# Side-chain swaps in a minibinder against a bacterial DNA methyltransferase

Target, a bacterial methylated-DNA--protein-cysteine methyltransferase: MKTGSAPCTIYFRSPIGPVRLMGTESSLTALDFIEKMGTDDTPNPPAVLKETYAQLDGYFKGHRTVFSLPLAPEGTEFQQKVWRELKKIPFGQTAAYGDIARAMGRPKAYRAVGGANNKNPISIIIPCHRIVGSDKTLTGYGGGLWRKAWLLKHEKIKIVDDRILS

Starting binder, 68 residues: MPGIKRVEYLVKNDDKWAAPDQMDKEIGKIKTQEQVDWLMELLRLARKKFPEVDPFIYEWFESQIKKH

The site centers on the target helix that carries Leu145, Trp146, Arg147, Ala149, Trp150 and Lys153. Around it lie the stretch from Ser14 to Pro18 and loop residues including Glu35, Lys36, Leu138, Gly144, Asp161 and Asp162.

The starting binder meets this surface mainly with its second and fourth helices. Its Trp17, Pro20, Asp24, Ile57, Trp60 and Phe61 surround target Trp146, while its Asp54, Phe56 and Ile57 lie against target Trp150. Salt bridges join binder Asp21 to target Arg147 and binder Asp54 to target Lys153.

Every structure and every change in binding described here is computed, not measured. Each step makes one swap in the running best and is compared with it.

## Step 1: D24E

The D24E variant is predicted to bind the target better. Binder Asp24, in the second helix, touches target Gly144 and Trp146 and hydrogen-bonds to the backbone of Leu145. Glu24 rests against Gly144 and Leu145, keeps that bond and also bonds to the backbone of Trp146.

Backbone NH groups at the start of a helix lack partners within it, and the extra methylene probably lets the carboxylate cap them more fully. Elsewhere, binder Trp17 loses touch with target Pro15, and binder Trp17, Ala18 and Asp21 draw near target Glu35. D24E is carried forward.

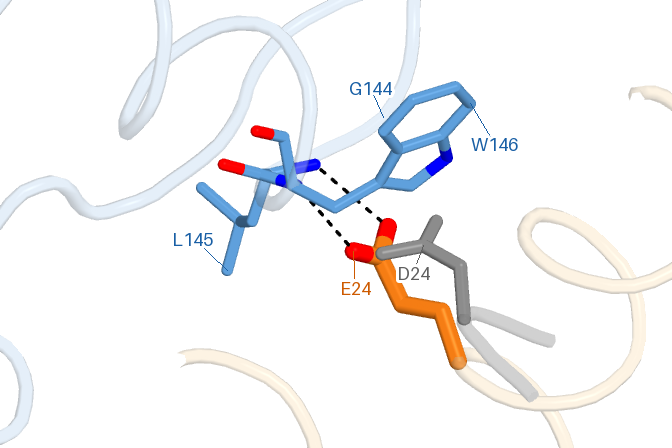
D24E beside target Gly144, Leu145 and Trp146, with the old side chain in gray, the new one in orange and target residues in blue. Only one of the repeated predictions is pictured each time, with dashes for its possible hydrogen bonds; only those that persist from model to model count as bonds in the text.

## Step 2: Q22K

With Q22K in place, the binder appears in the model to underperform the running best. Position 22 is in the binder's second helix, and neither glutamine nor lysine makes steady contact with the target there. The salt bridge from binder Asp54 to target Lys153 disappears, but it is far from the swap, and the contacts offer no clear explanation. Gln22 stays.

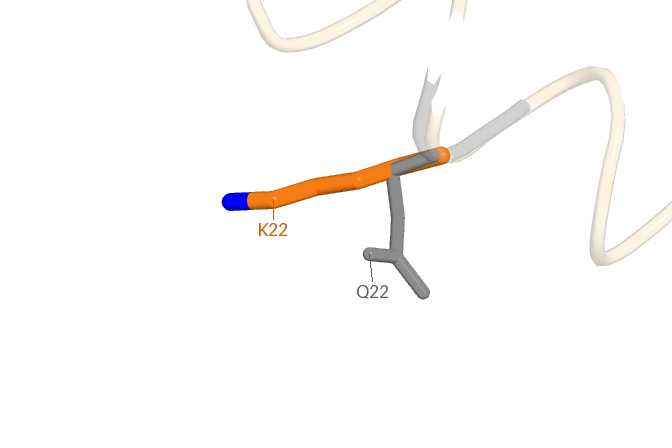
Q22K, with no target residue close enough to be drawn.

## Step 3: D21N

What D21N does to predicted binding is leave it about as is. Binder Asp21, in the second helix, hydrogen-bonds to target Trp146 and pairs with Arg147, but also sits near the like-charged Glu35. Neutral Asn21 keeps the hydrogen bond and gives up both the attraction and the repulsion, which may roughly cancel.

The bridge from binder Asp54 to target Lys153 drops out here too, so its loss alone is a poor explanation for step 2. Asp21 stays.

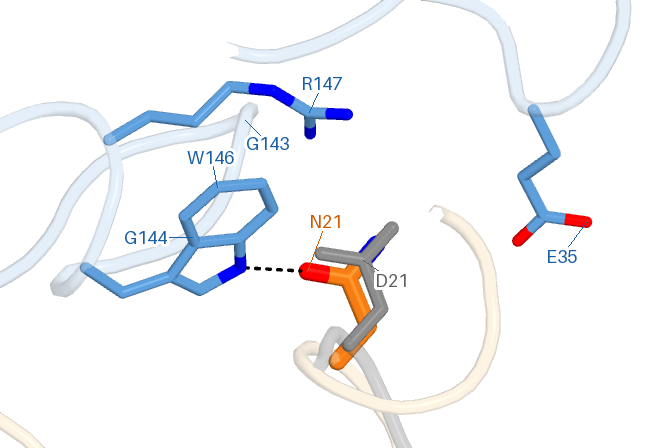
D21N near target Glu35, Gly143, Gly144, Trp146 and Arg147.

## Step 4: P20F

The thing to know about P20F is that it strengthens the modelled interaction with the target. Binder Pro20, in the second helix, leans on target Trp146, and Phe20 has the same partner. Binder Glu24 now also rests against Trp146, while binder Lys67 slips off target Asp161.

A larger nonpolar side chain plausibly covers more of the indole. Replacing proline also restores a backbone NH and may let the helix settle differently, and this swap cannot separate the two effects. The running best is now D24E+P20F.

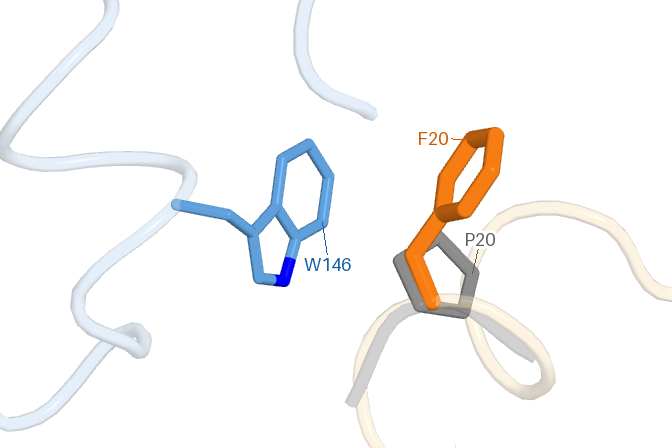
P20F next to target Trp146.

## Step 5: A18M

A18M is expected to leave binding much as it is. Binder Ala18, in the second helix, touches target Glu35, and so does Met18. Binder Asp21 no longer sits close to Glu35, with no evident benefit. A charged loop residue probably offers methionine little nonpolar surface to bury. Ala18 stays.

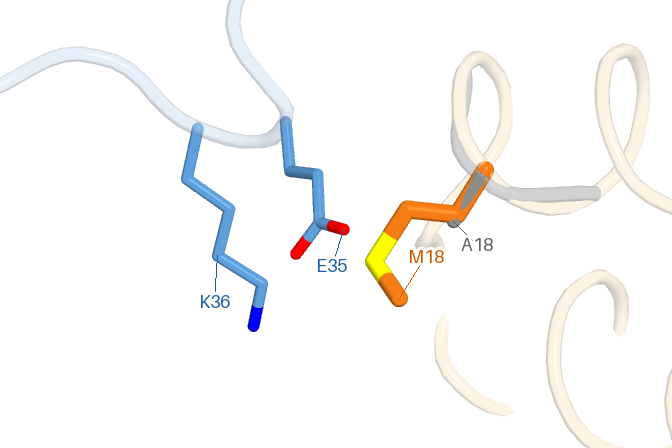
A18M near target Glu35 and Lys36.

## Step 6: F56Y

The F56Y variant binds the target about as well in the prediction. Binder Phe56, in the fourth helix, lies across target Ala149, Trp150 and Lys153. Tyr56 covers the same residues, and its hydroxyl finds no steady hydrogen bond with the target. The neighboring bridge from binder Asp54 to target Lys153 is lost, again without apparent cost. Phe56 stays.

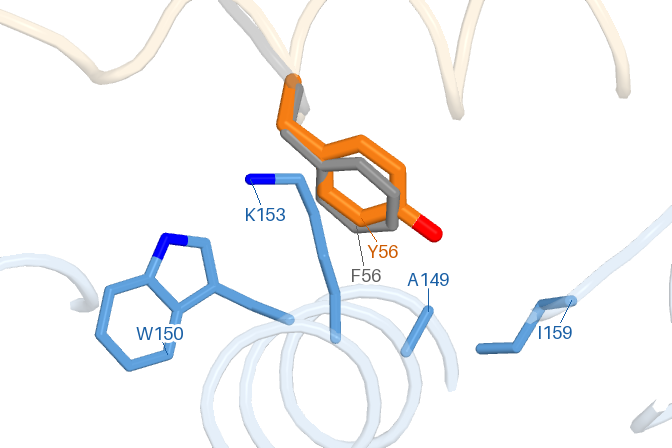
F56Y among target Ala149, Trp150, Lys153 and Ile159.

## Step 7: V11I

With V11I in place, the modelled binder appears to match the running best. Position 11 belongs to the binder's first helix, where neither valine nor isoleucine has a lasting target contact. One extra methylene away from the interface seems to give the target nothing to respond to. Val11 stays.

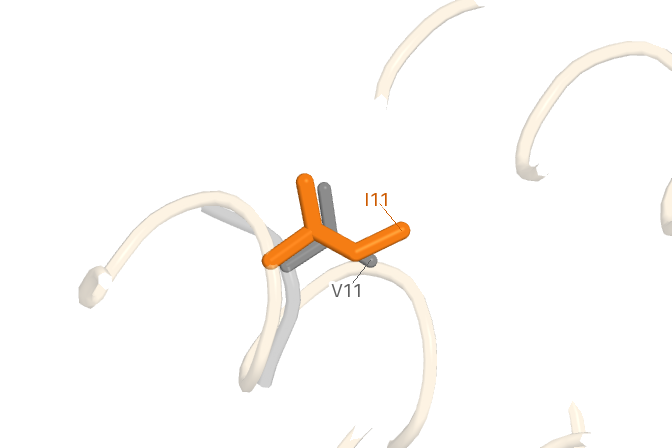
V11I, with no target residue within drawing range.

## Step 8: E24V

What E24V does to computed binding is weaken it. Binder Glu24 nestles against target Gly144, Leu145 and Trp146 and bonds to the Leu145 and Trp146 backbone. Val24 keeps only a touch on Trp146, and binder Trp60 loses target Leu138.

Valine is short and has no side-chain acceptor, so the likely cost is an uncapped target helix. Nonpolar contact with the tryptophan does not seem to compensate. Glu24 stays.

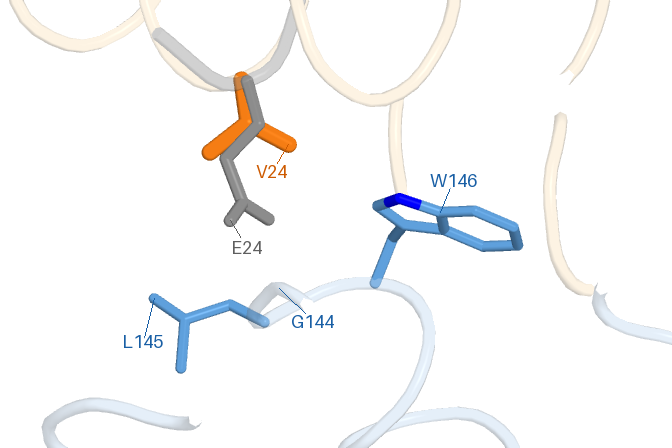
E24V beside target Gly144, Leu145 and Trp146.

## Step 9: F20L

The thing to know about F20L is that it leaves the predicted interaction with the target essentially alone. Leucine takes over from binder Phe20 against target Trp146. The gain in step 4 therefore seems not to require aromatic stacking: nonpolar bulk, or simply the absence of proline, may be enough. Phe20 stays.

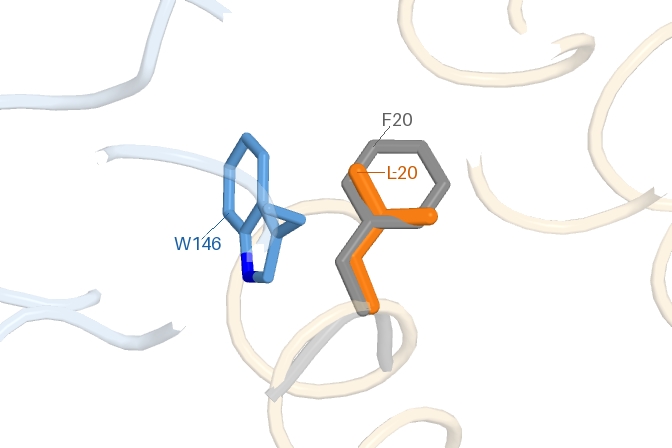
F20L next to target Trp146.

## Step 10: F56D

F56D is expected to make little difference to binding. Binder Phe56 spans target Ala149, Trp150 and Lys153, whereas Asp56 reaches only Lys153 and forms a salt bridge with it. Binder Asp54 loses its own bridge to that lysine.

The lysine in effect changes partners, so the contacts do not fully explain why losing the ring costs so little. Position 56 may be peripheral enough to accept either packing or charge pairing. Phe56 stays.

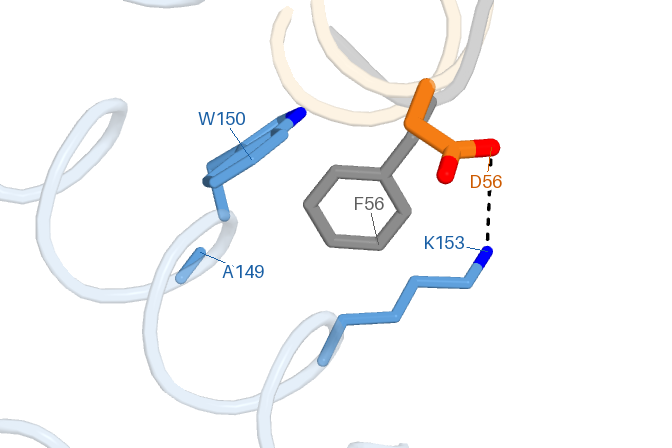
F56D near target Ala149, Trp150 and Lys153.

## Step 11: A18H

The A18H variant is predicted to bind the target about as well. Like the alanine it replaces, binder His18 touches target Glu35. Histidine can donate a hydrogen bond to a carboxylate, but no steady bond forms here. Taken with A18M, this suggests a position with spare room and little to gain from filling it. Ala18 stays.

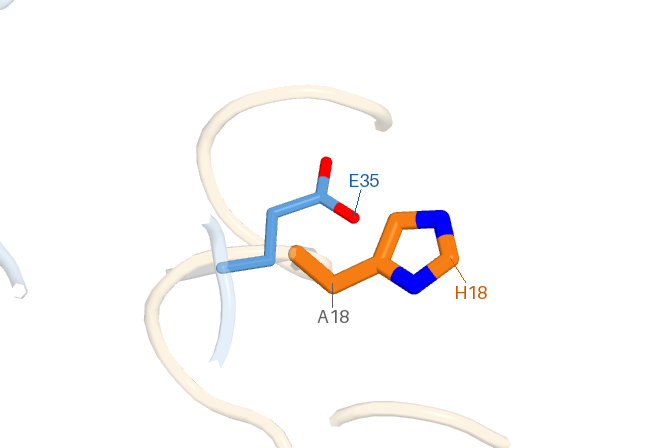
A18H next to target Glu35.

## Step 12: Q64K

With Q64K in place, the binder looks level with the running best in the prediction. Binder Gln64, in the fourth helix, bonds to the backbone of target Asp161 in the starting design, but by now only grazes Asp161 and Asp162. Lys64 meets Asp162 and forms a salt bridge, while binder Trp60 loses target Leu138.

The new pair may add little because binder Lys67 already engages Asp162, or the lost packing may offset it. Gln64 stays.

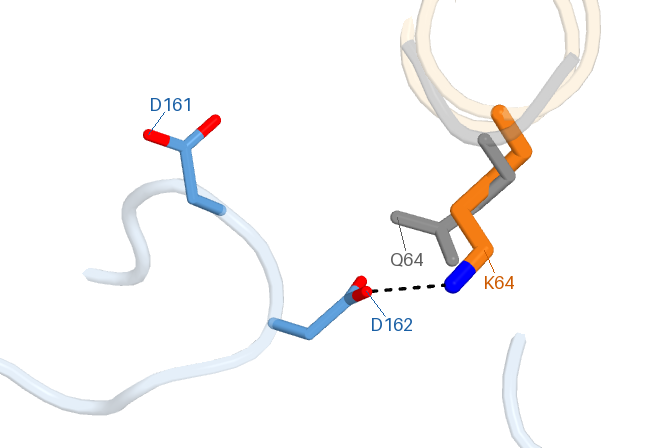
Q64K near target Asp161 and Asp162.

## Step 13: D15Q

What D15Q does to modelled binding is leave it roughly unchanged. Binder Asp15, in the loop before the second helix, forms a salt bridge with target Lys36. Gln15 only brushes that lysine. A charge pair between loops at the rim is probably well solvated and worth little. Asp15 stays.

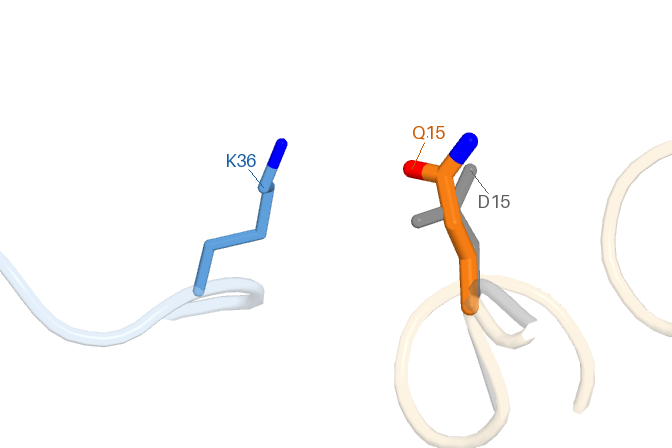
D15Q near target Lys36.

## Step 14: K67R

The thing to know about K67R is that the computed interaction with the target stays about the same. Binder Lys67, near the end of the fourth helix, pairs with target Asp162. Arg67 keeps the salt bridge and also lies against Asp161 and Asp162. The charge is unchanged, and the added contact with this polar edge apparently counts for little. Lys67 stays.

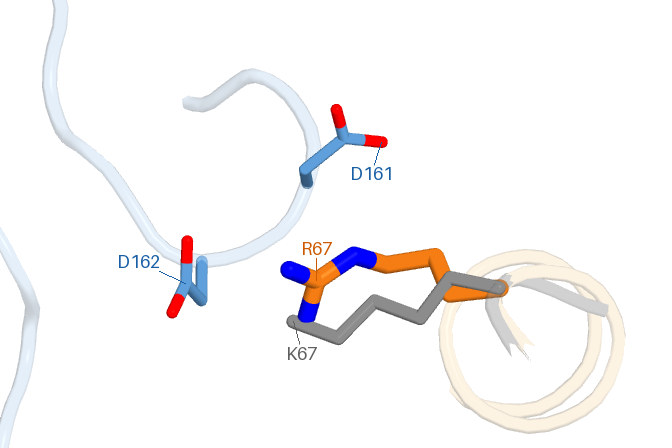
K67R near target Asp161 and Asp162.

## Step 15: E24R

E24R is expected to weaken binding. Binder Arg24 still touches target Gly144 and Trp146, but loses the contact with Leu145 and the backbone hydrogen bonds that Glu24 makes. Binder Trp60 gains a bond to the backbone of target Asp161 and loses Leu138.

Arginine has ample reach, but it is a donor facing donors, and its charge is ill suited to the partly positive start of a helix. Together with aspartate and valine, it suggests that this position needs both length and an acceptor. Glu24 stays.

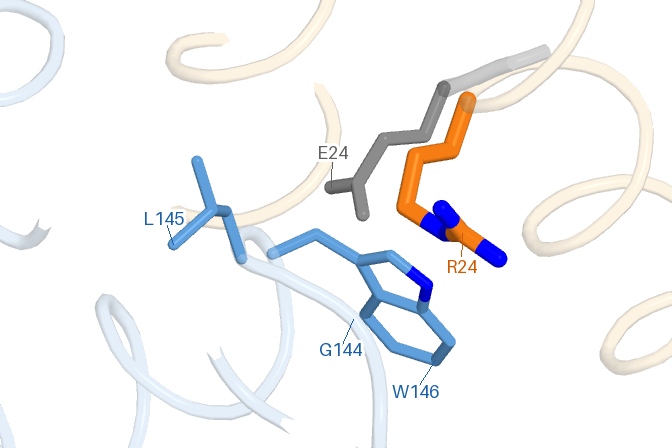
E24R beside target Gly144, Leu145 and Trp146.

## Step 16: F20Y

The F20Y variant binds the target about as well in the model. Tyrosine sits against target Trp146 as binder Phe20 does, and its hydroxyl adds no steady bond to the target. Phenylalanine, leucine and tyrosine thus appear interchangeable here. Phe20 stays.

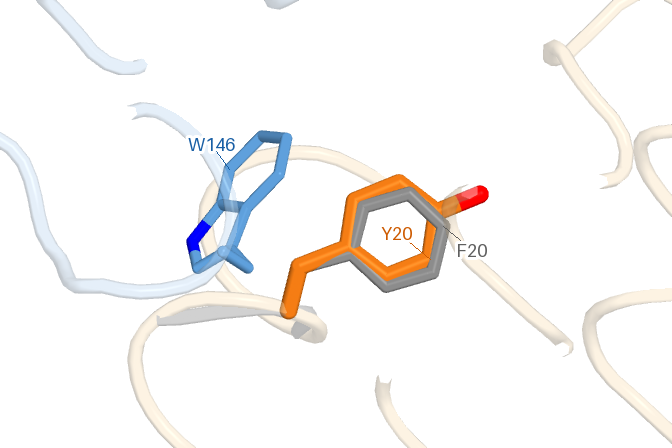
F20Y next to target Trp146.

## The resulting design

The best design is D24E+P20F. It is predicted to bind far better than the starting binder, and its interface is modelled with confidence.

Final sequence: MPGIKRVEYLVKNDDKWAAFDQMEKEIGKIKTQEQVDWLMELLRLARKKFPEVDPFIYEWFESQIKKH

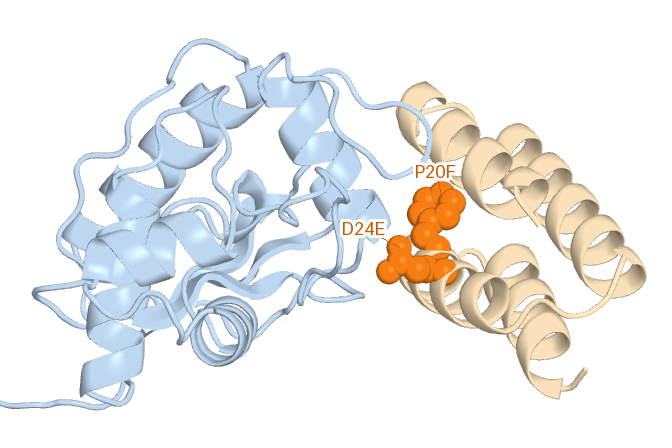
The whole final complex, with the target in pale blue, the binder in pale orange and the side chains changed by D24E+P20F as orange spheres.

## What this target wants from a binder

The predictions favor a binder that encloses target Trp146 and caps the start of its helix. At binder position 24 they favor glutamate, which reaches the backbone of target Leu145 and Trp146. Aspartate, valine and arginine all fare worse. At binder position 20 they favor a sizeable hydrophobic side chain over proline, whether aromatic or not.

Binder Trp17, Ile57, Trp60 and Phe61 complete the nonpolar enclosure, and binder Asp54 hydrogen-bonds to target Trp150. None of these is swapped, so their importance is inferred from contacts alone.

Binder positions 11, 15, 18, 21, 56, 64 and 67 tolerate the swaps tried, and adding or removing a salt bridge at the rim barely moves predicted binding. The predictions weigh against losing the acceptor at position 24, returning to proline at 20 and, for reasons the contacts leave unclear, placing lysine at 22.